Mutations in an antibody Fv against the sulfur carrier protein ThiS

The target was ThiS from Cytophagales, a small sulfur carrier protein involved in thiamine biosynthesis. The site covered the end of a helix, the loop after it and parts of the neighbouring strands.

Target sequence: MTLFVNNEPLEAPQPPTLAATIELLALTPLRGLAVAVNDVVVARPDWPACQLREHDRLTIIRATQGG

Starting Fv: VH: EVQLQQSGPELVKPGASVKISCKTSGYTFTKYGIYWVKQSLGKSLEWIGGNFNFNGDFTYKQFFKGKATLTVDKSSSTAYMELRSLTSEDSAVYYCARNKNQFSRVLLFWGQGTSVTVSS VL: DIVMTQSQKFMSTSVGDRVSVTCKSSQNIDTDLAWYQQKPGQSPKALIYSAKYRASGVPDHFTGSGSGTDFTLTISNVQSADLAEYFCQQYYSDTPTFGGGTKLEIK

Backbone model:
Amino acid sequence: MTLFVNNEPLEAPQPPTLAATIELLALTPLRGLAVAVNDVVVARPDWPACQLREHDRLTIIRATQGG
Amino acid sequence: EVQLQQSGPELVKPGASVKISCKTSGYTFTKYGIYWVKQSLGKSLEWIGGNFNFNGDFTYKQFFKGKATLTVDKSSSTAYMELRSLTSEDSAVYYCARNKNQFSRVLLFWGQGTSVTVSS
Amino acid sequence: DIVMTQSQKFMSTSVGDRVSVTCKSSQNIDTDLAWYQQKPGQSPKALIYSAKYRASGVPDHFTGSGSGTDFTLTISNVQSADLAEYFCQQYYSDTPTFGGGTKLEIK
Repeated sequence: MTLFVNNEPLEAPQPPTLAATIELLALTPLRGLAVAVNDVVVARPDWPACQLREHDRLTIIRATQGG
Repeated sequence: EVQLQQSGPELVKPGASVKISCKTSGYTFTKYGIYWVKQSLGKSLEWIGGNFNFNGDFTYKQFFKGKATLTVDKSSSTAYMELRSLTSEDSAVYYCARNKNQFSRVLLFWGQGTSVTVSS
Repeated sequence: DIVMTQSQKFMSTSVGDRVSVTCKSSQNIDTDLAWYQQKPGQSPKALIYSAKYRASGVPDHFTGSGSGTDFTLTISNVQSADLAEYFCQQYYSDTPTFGGGTKLEIK
């Protein structure tokens, strides 16, 4: 199952949840990250229950980064 | 292919300064951070500092503030670390490394290392 | 700083064996742990990240497990090419730290 993270292809983890995908990407720190699935923001408490599907688009930004 | 090519070995006297280069290729230099790691003989790896992404300020481990200065040159896709006021405690192999992605602190790509030997 | 402890500095094994390298953190780091392999005369190489995911090109006889404070790198069917030092690293905090390393010797 293929996902797109900031327009780059990624093979989905098992289980194919947003939380597992964040873990696979080794995103740290989670403080200040915003994540959207198909342009809809998913709040951090909802990541474990967020099921992903073939070709879902994930957008990741960090609001607290300089520049 | 992502590559990080470091400058050659340095043999220097106590009190001197050294500037190590890390020339990158195979990726968009401005999209990722560069980290620096120290490995003393018989010791573990120590994170010195880096930028989490290119547009962020450099962050240093407290011990290395005042010892190390990290800079980048966009036009040559090269990162630099200057170590000043060298002592025998600074003798080590120094690595540059690039993070896995712009939001990660996993060091996926490493330079070959630069040996610095401080001797009188 | 988060202290990462690898209690075994040296381990000796034989080709074909199964060996486990352990790493313990001074506080909960969830799964924010990487393993690096450093062969003699080489730079470190990322092996495992997020405690359990193999980096690209890493053989499947390397497996990672654990969460919280206790982590294990398991090398099944050890090969001569696995002669290396293995380091864990936490990236939970803004100041990454490494374990002291475990040198694997092949008899």

All structures and effects here came from a prediction model, and real binding may differ. Numbering runs sequentially along each chain. Antibody residues carry a VH or VL label, and unlabelled residues belong to ThiS.

At the start, CDR-H3 lay along the target from L25 to P29, with VH F103 reaching toward the strands. VL met E23 and L24 in the helix and A26, T28 and R31 in the loop. Each mutant was compared with its parent, the best design up to that point.

The first mutant changed CDR-L3, with Y to H at VL position 91 and D to E at VL position 94, and was predicted to be beneficial. Histidine kept the tyrosine's contact with A26 and its backbone hydrogen bond to T28, and added another hydrogen bond to T28. The longer glutamate held the salt bridge with R31 and also reached P29. Either could have helped, and both passed into the new parent.

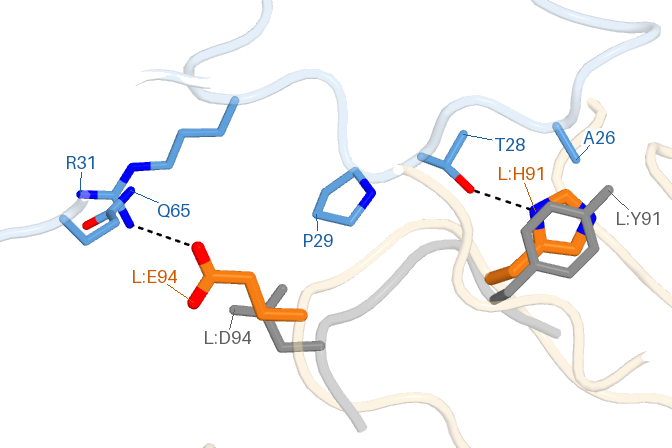
VL Y91H and D94E near A26, T28, P29 and R31, with old side chains gray, new ones orange and target residues blue. The close-ups each come from a single predicted structure, whose polar contacts are dashed; a bond that most other predictions lack is treated as absent in the text.

S to N at VH position 104, in CDR-H3, was predicted to impair binding severely. The serine had hydrogen bonded to the backbone of A26, whereas the mutant could not be placed reliably on the target. Asparagine is also polar, so its extra size or different geometry was the likely problem.

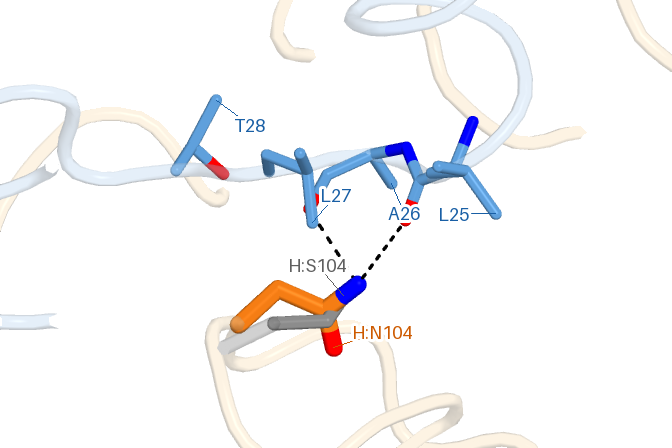
VH S104N beside target residues L25 to T28.

Next came T to Y at VL position 31 with S to H at VL position 50, a pair predicted to be highly deleterious. Both small hydroxyl residues had hydrogen bonded to E23, the serine through the target's backbone. With rings in their place, no dependable complex emerged, perhaps because they crowded the helix.

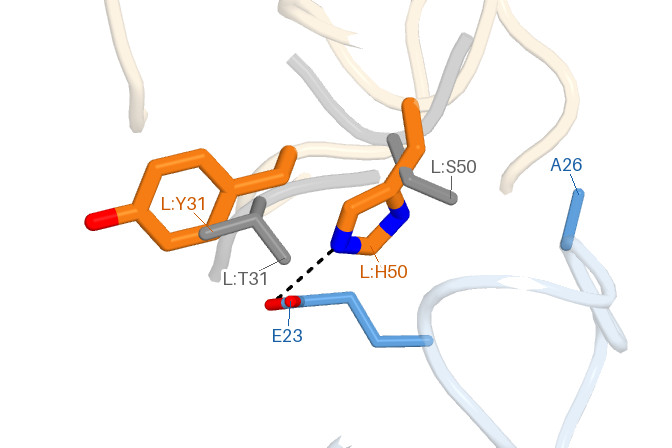
VL T31Y and S50H near E23 and A26.

Combining F to E at VH position 103 with S to N at VL position 50 was predicted to impair binding greatly. The phenylalanine had rested against L27, L33, I60, I61 and R62, a mostly hydrophobic patch that would poorly accommodate a carboxylate. The mutant's placement was uncertain, and the change beside E23 may have contributed.

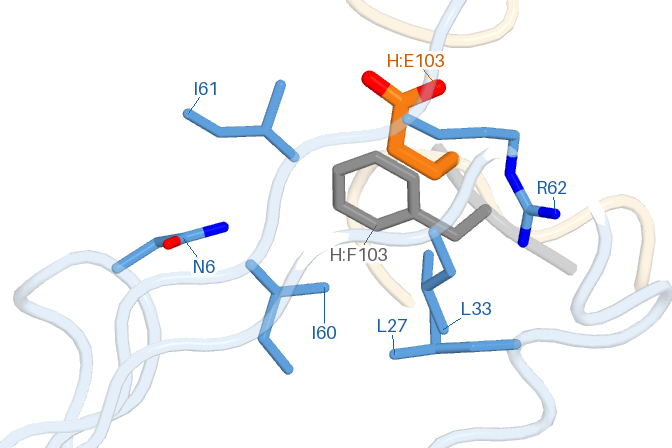
VH F103E among L27, L33, I60, I61 and R62.

F to W at VH position 103, together with H to W at VL position 91, was predicted to be strongly deleterious. The model found no convincing arrangement. Tryptophan is aromatic but bulky, and may have overfilled the hydrophobic patch or disrupted the hydrogen bonds that VL H91 had made to T28.

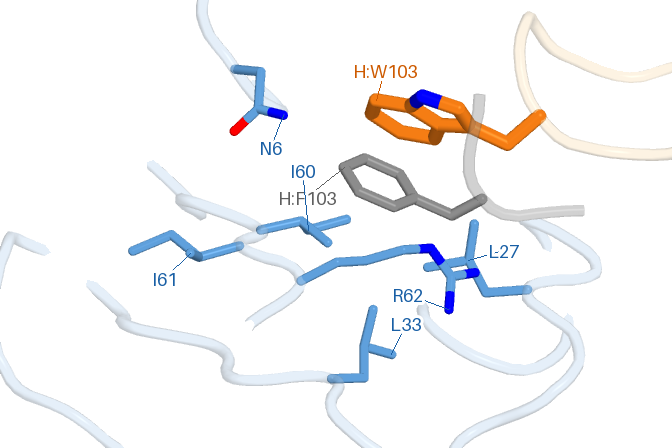
VH F103W near L27, L33, I60, I61 and R62.

On its own, F to Q at VH position 103 was predicted to be deleterious. Glutamine still touched L27 and R62 and hydrogen bonded to the latter, but lost L33, I60, I61 and the backbone bond with T28. The new polar contact apparently could not replace the ring's hydrophobic coverage.

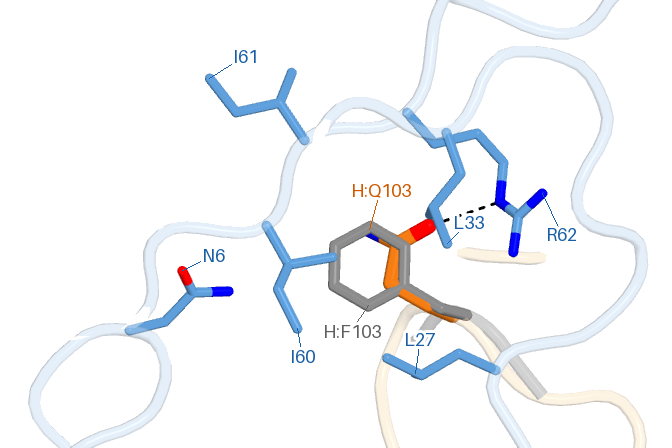
VH F103Q with L27, L33, I60, I61 and R62.

With S to Y at VH position 104, the prediction was a large impairment of binding. No reliable complex formed. Tyrosine carries its hydroxyl much farther out than serine, probably too far to reproduce the close bond to the backbone of A26.

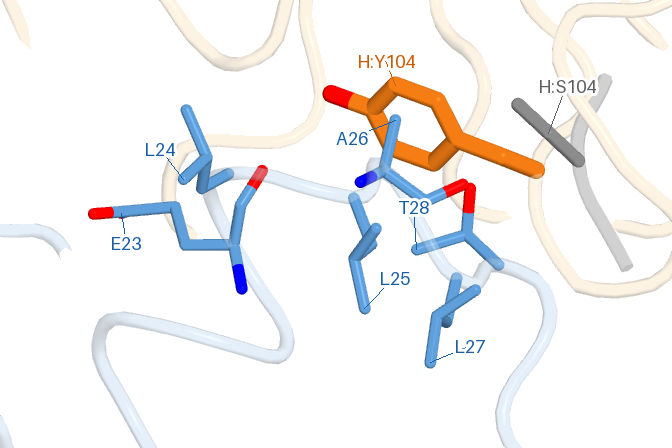
VH S104Y laid onto the parent's pose, beside target residues E23 to T28.

Pairing S to Y at VH position 104 with E to K at VL position 94 was predicted to be very deleterious. The lysine put a positive charge where glutamate had paired with R31. The pose was again unresolved, but the tyrosine had done that alone, so the cost of the charge reversal stayed unknown.

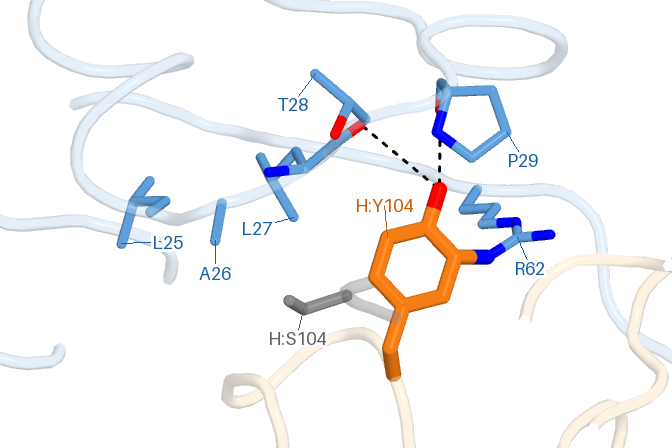
VH S104Y near target residues L25 to P29 and R62.

K to D at VH position 100, in CDR-H3, was predicted to impair binding sharply. The lysine had lain against L25 and A26, and the mutant had no trustworthy pose. Aspartate lacks lysine's long aliphatic stem and reverses its charge, and either difference could have mattered.

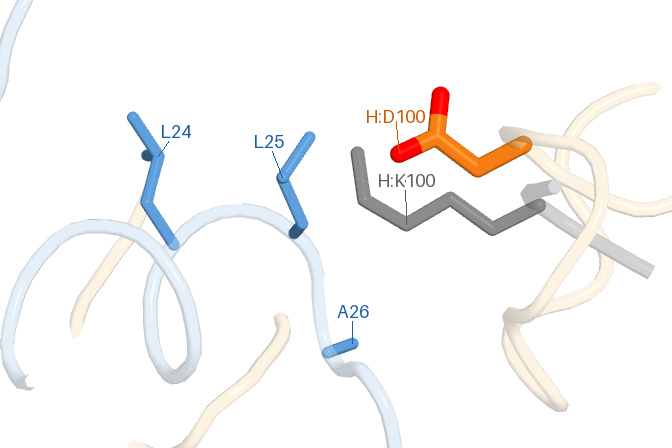
VH K100D near L24, L25 and A26.

Another mutant carried Y to W at VL position 49, in the framework, and E back to D at VL position 94. It was predicted to improve binding. Tryptophan kept the hydrogen bond to the backbone of L24 while shifting its nonpolar contact from L24 to A26. Aspartate retained the R31 salt bridge but left P29. Elsewhere, the VH F103 backbone bond with T28 and a salt bridge from VL K52 to E23 disappeared, so the contacts did not readily explain the gain. This mutant became the parent.

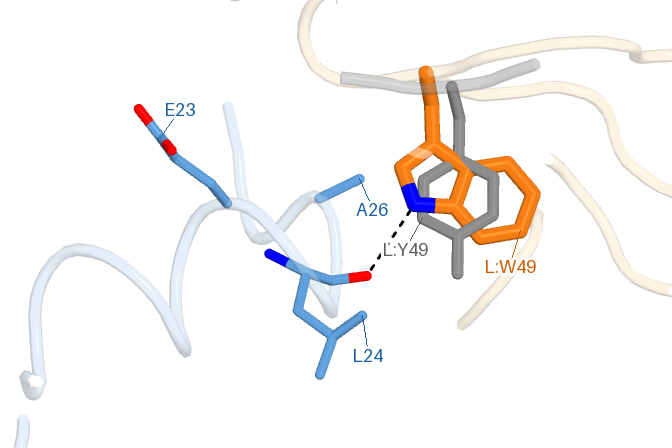
VL Y49W beside E23, L24 and A26.

F to R at VH position 103 plus D to Y at VL position 32, in CDR-L1, was predicted to be markedly deleterious. Arginine hydrogen bonded to the backbone at P29 and R31, but kept only L33 of the phenylalanine's partners. VH R105 also lost a backbone bond with T28. The tyrosine touched T28 as the aspartate had, leaving the vacated hydrophobic patch as a plausible cause.

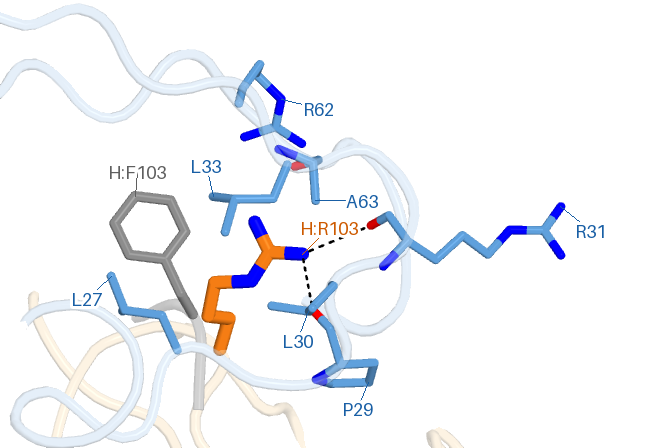
VH F103R near L27, P29, R31, L33 and R62.

D to S at VL position 32 was predicted to be highly beneficial. Both residues touched T28, and neighbouring VL T31 gained a contact with E23, a small difference for so large an effect. A smaller, uncharged side chain may have been easier to bury against the loop. The serine was carried forward in the new parent.

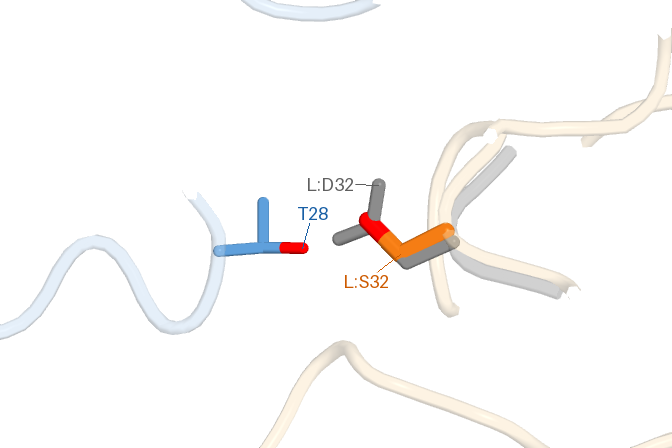
VL D32S next to T28.

A large predicted impairment came from V to W at VH position 106 with W back to Y at VL position 49. The valine had only grazed A26, which VL W49 also contacted, and the mutant could not be positioned with confidence. Since earlier parents had accommodated VL Y49, crowding by the new CDR-H3 tryptophan seemed the likelier cause.

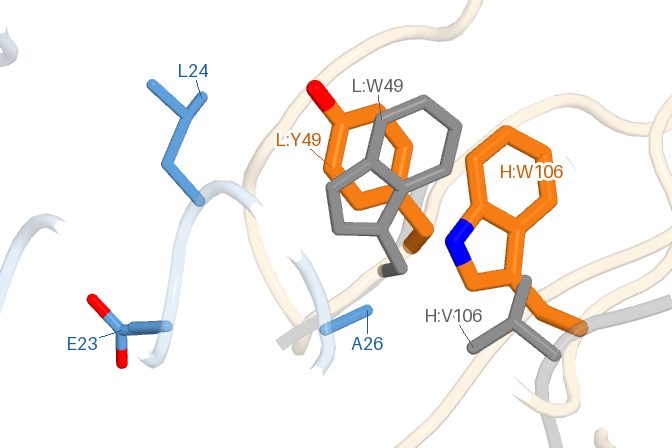
VH V106W and VL W49Y near E23, L24 and A26.

S to K at VL position 50 and D to L at VL position 94 were together predicted to be severely deleterious. The model settled on no credible complex. Lysine might seem a natural partner for E23, but the serine had bonded to that residue's backbone at short range. Leucine, meanwhile, could not form the R31 salt bridge.

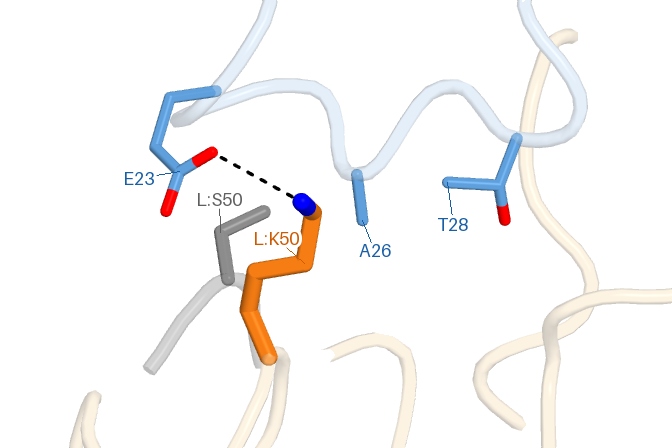
VL S50K near E23, A26 and T28.

R to L at VH position 105, in CDR-H3, with H back to Y at VL position 91, was predicted to impair binding greatly. Leucine touched T28 but lost the arginine's backbone bond to it and the contact with P29. Tyrosine lay against A26 and T28 without either of the histidine's hydrogen bonds. The VL K52 salt bridge to E23 returned, but apparently did not offset the lost bonds around T28.

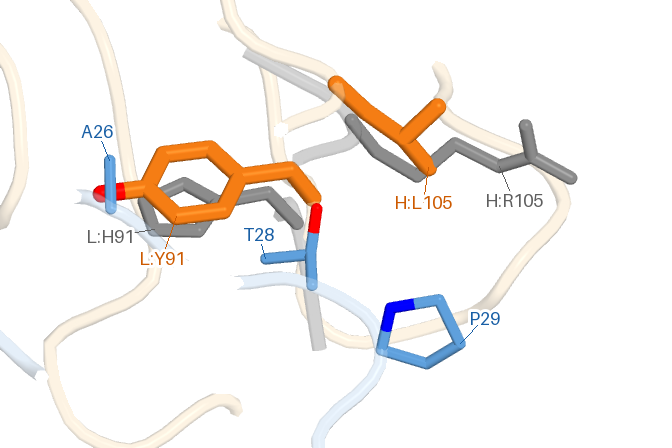
VH R105L and VL H91Y around A26, T28 and P29.

For D to W at VL position 94, the predicted effect was deleterious. Tryptophan spread across P29, R31, R62 and Q65, but gave up the salt bridge with R31. Here, charge pairing seemed to be worth more than a broader contact surface.

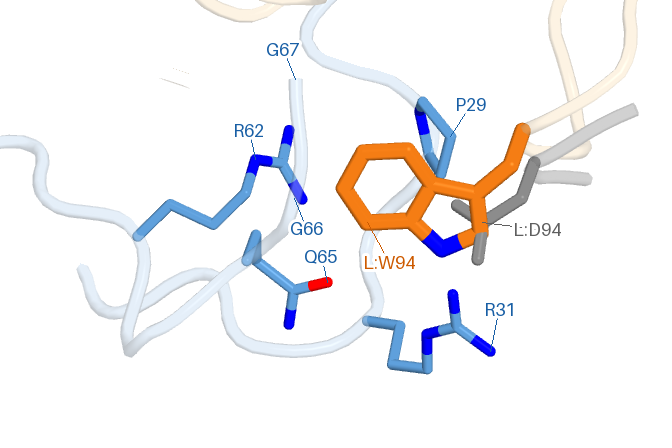
VL D94W with P29, R31, R62 and Q65.

The mutant with K to L at VH position 100 and S to R at VH position 104 was predicted to impair binding heavily. The originals had contacted L25 and A26, and the replacements yielded no well-defined complex. The arginine fitted the pattern of larger residues faring poorly at VH position 104, so leucine could not be judged separately.

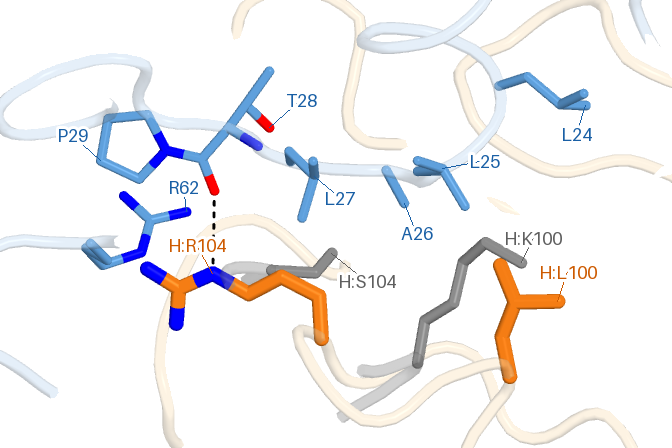
VH K100L and S104R along target residues L24 to P29.

F to P at VH position 103 was predicted to be strongly deleterious. Proline reached L27 and L33 but not I60, I61 or R62, and VH K100 and VH F52 lost nonpolar contacts too. Although hydrophobic, it was probably too short to span the patch, and its rigid backbone may have reshaped CDR-H3.

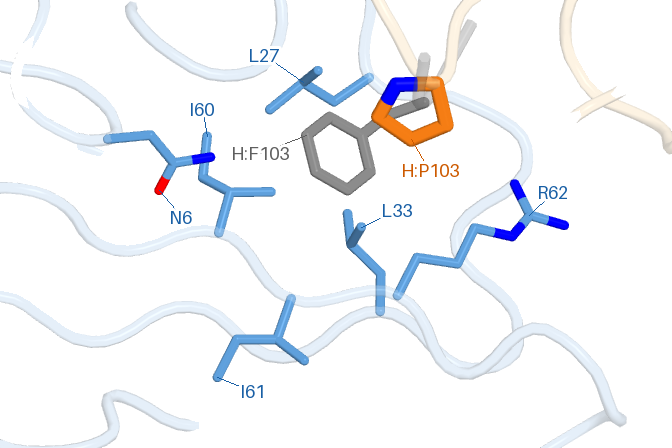
VH F103P near L27, L33, I60, I61 and R62.

The best design overall was the mutant that introduced VL S32. It differed from the start by D to S at VL position 32, Y to W at VL position 49 and Y to H at VL position 91. Its interface was modelled confidently, and its predicted binding was much improved.

Final Fv: VH: EVQLQQSGPELVKPGASVKISCKTSGYTFTKYGIYWVKQSLGKSLEWIGGNFNFNGDFTYKQFFKGKATLTVDKSSSTAYMELRSLTSEDSAVYYCARNKNQFSRVLLFWGQGTSVTVSS VL: DIVMTQSQKFMSTSVGDRVSVTCKSSQNIDTSLAWYQQKPGQSPKALIWSAKYRASGVPDHFTGSGSGTDFTLTISNVQSADLAEYFCQQHYSDTPTFGGGTKLEIK

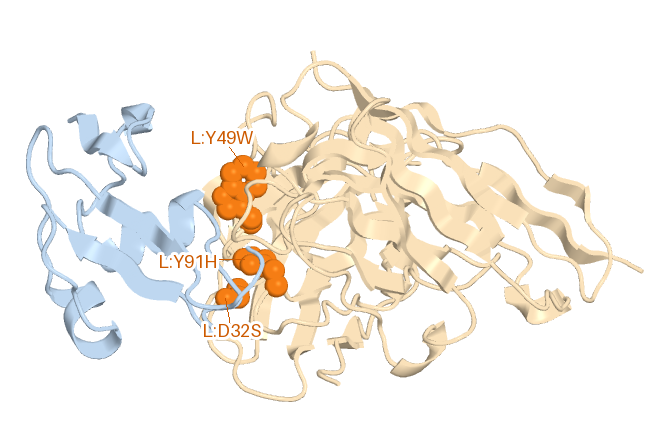
The final complex, with ThiS pale blue, the Fv pale orange and side chains that differ from the start as orange spheres.

For this target, the predictions favored phenylalanine at VH position 103 to cover L27, L33, I60, I61 and R62, a small serine at VH position 104 against the backbone of A26, and lysine over aspartate at VH position 100. They also favored a small, neutral serine at VL position 32 beside T28 and an acidic residue at VL position 94 opposite R31. With less certainty, since these positions changed only in pairs, they supported hydrogen bonds to T28 from VL H91 and VH R105, tryptophan at VL position 49, and small hydroxyl residues at VL positions 31 and 50 facing E23. They argued against bulk close to the target's backbone, polar or short residues on its hydrophobic patch, and trading the R31 salt bridge for more surface.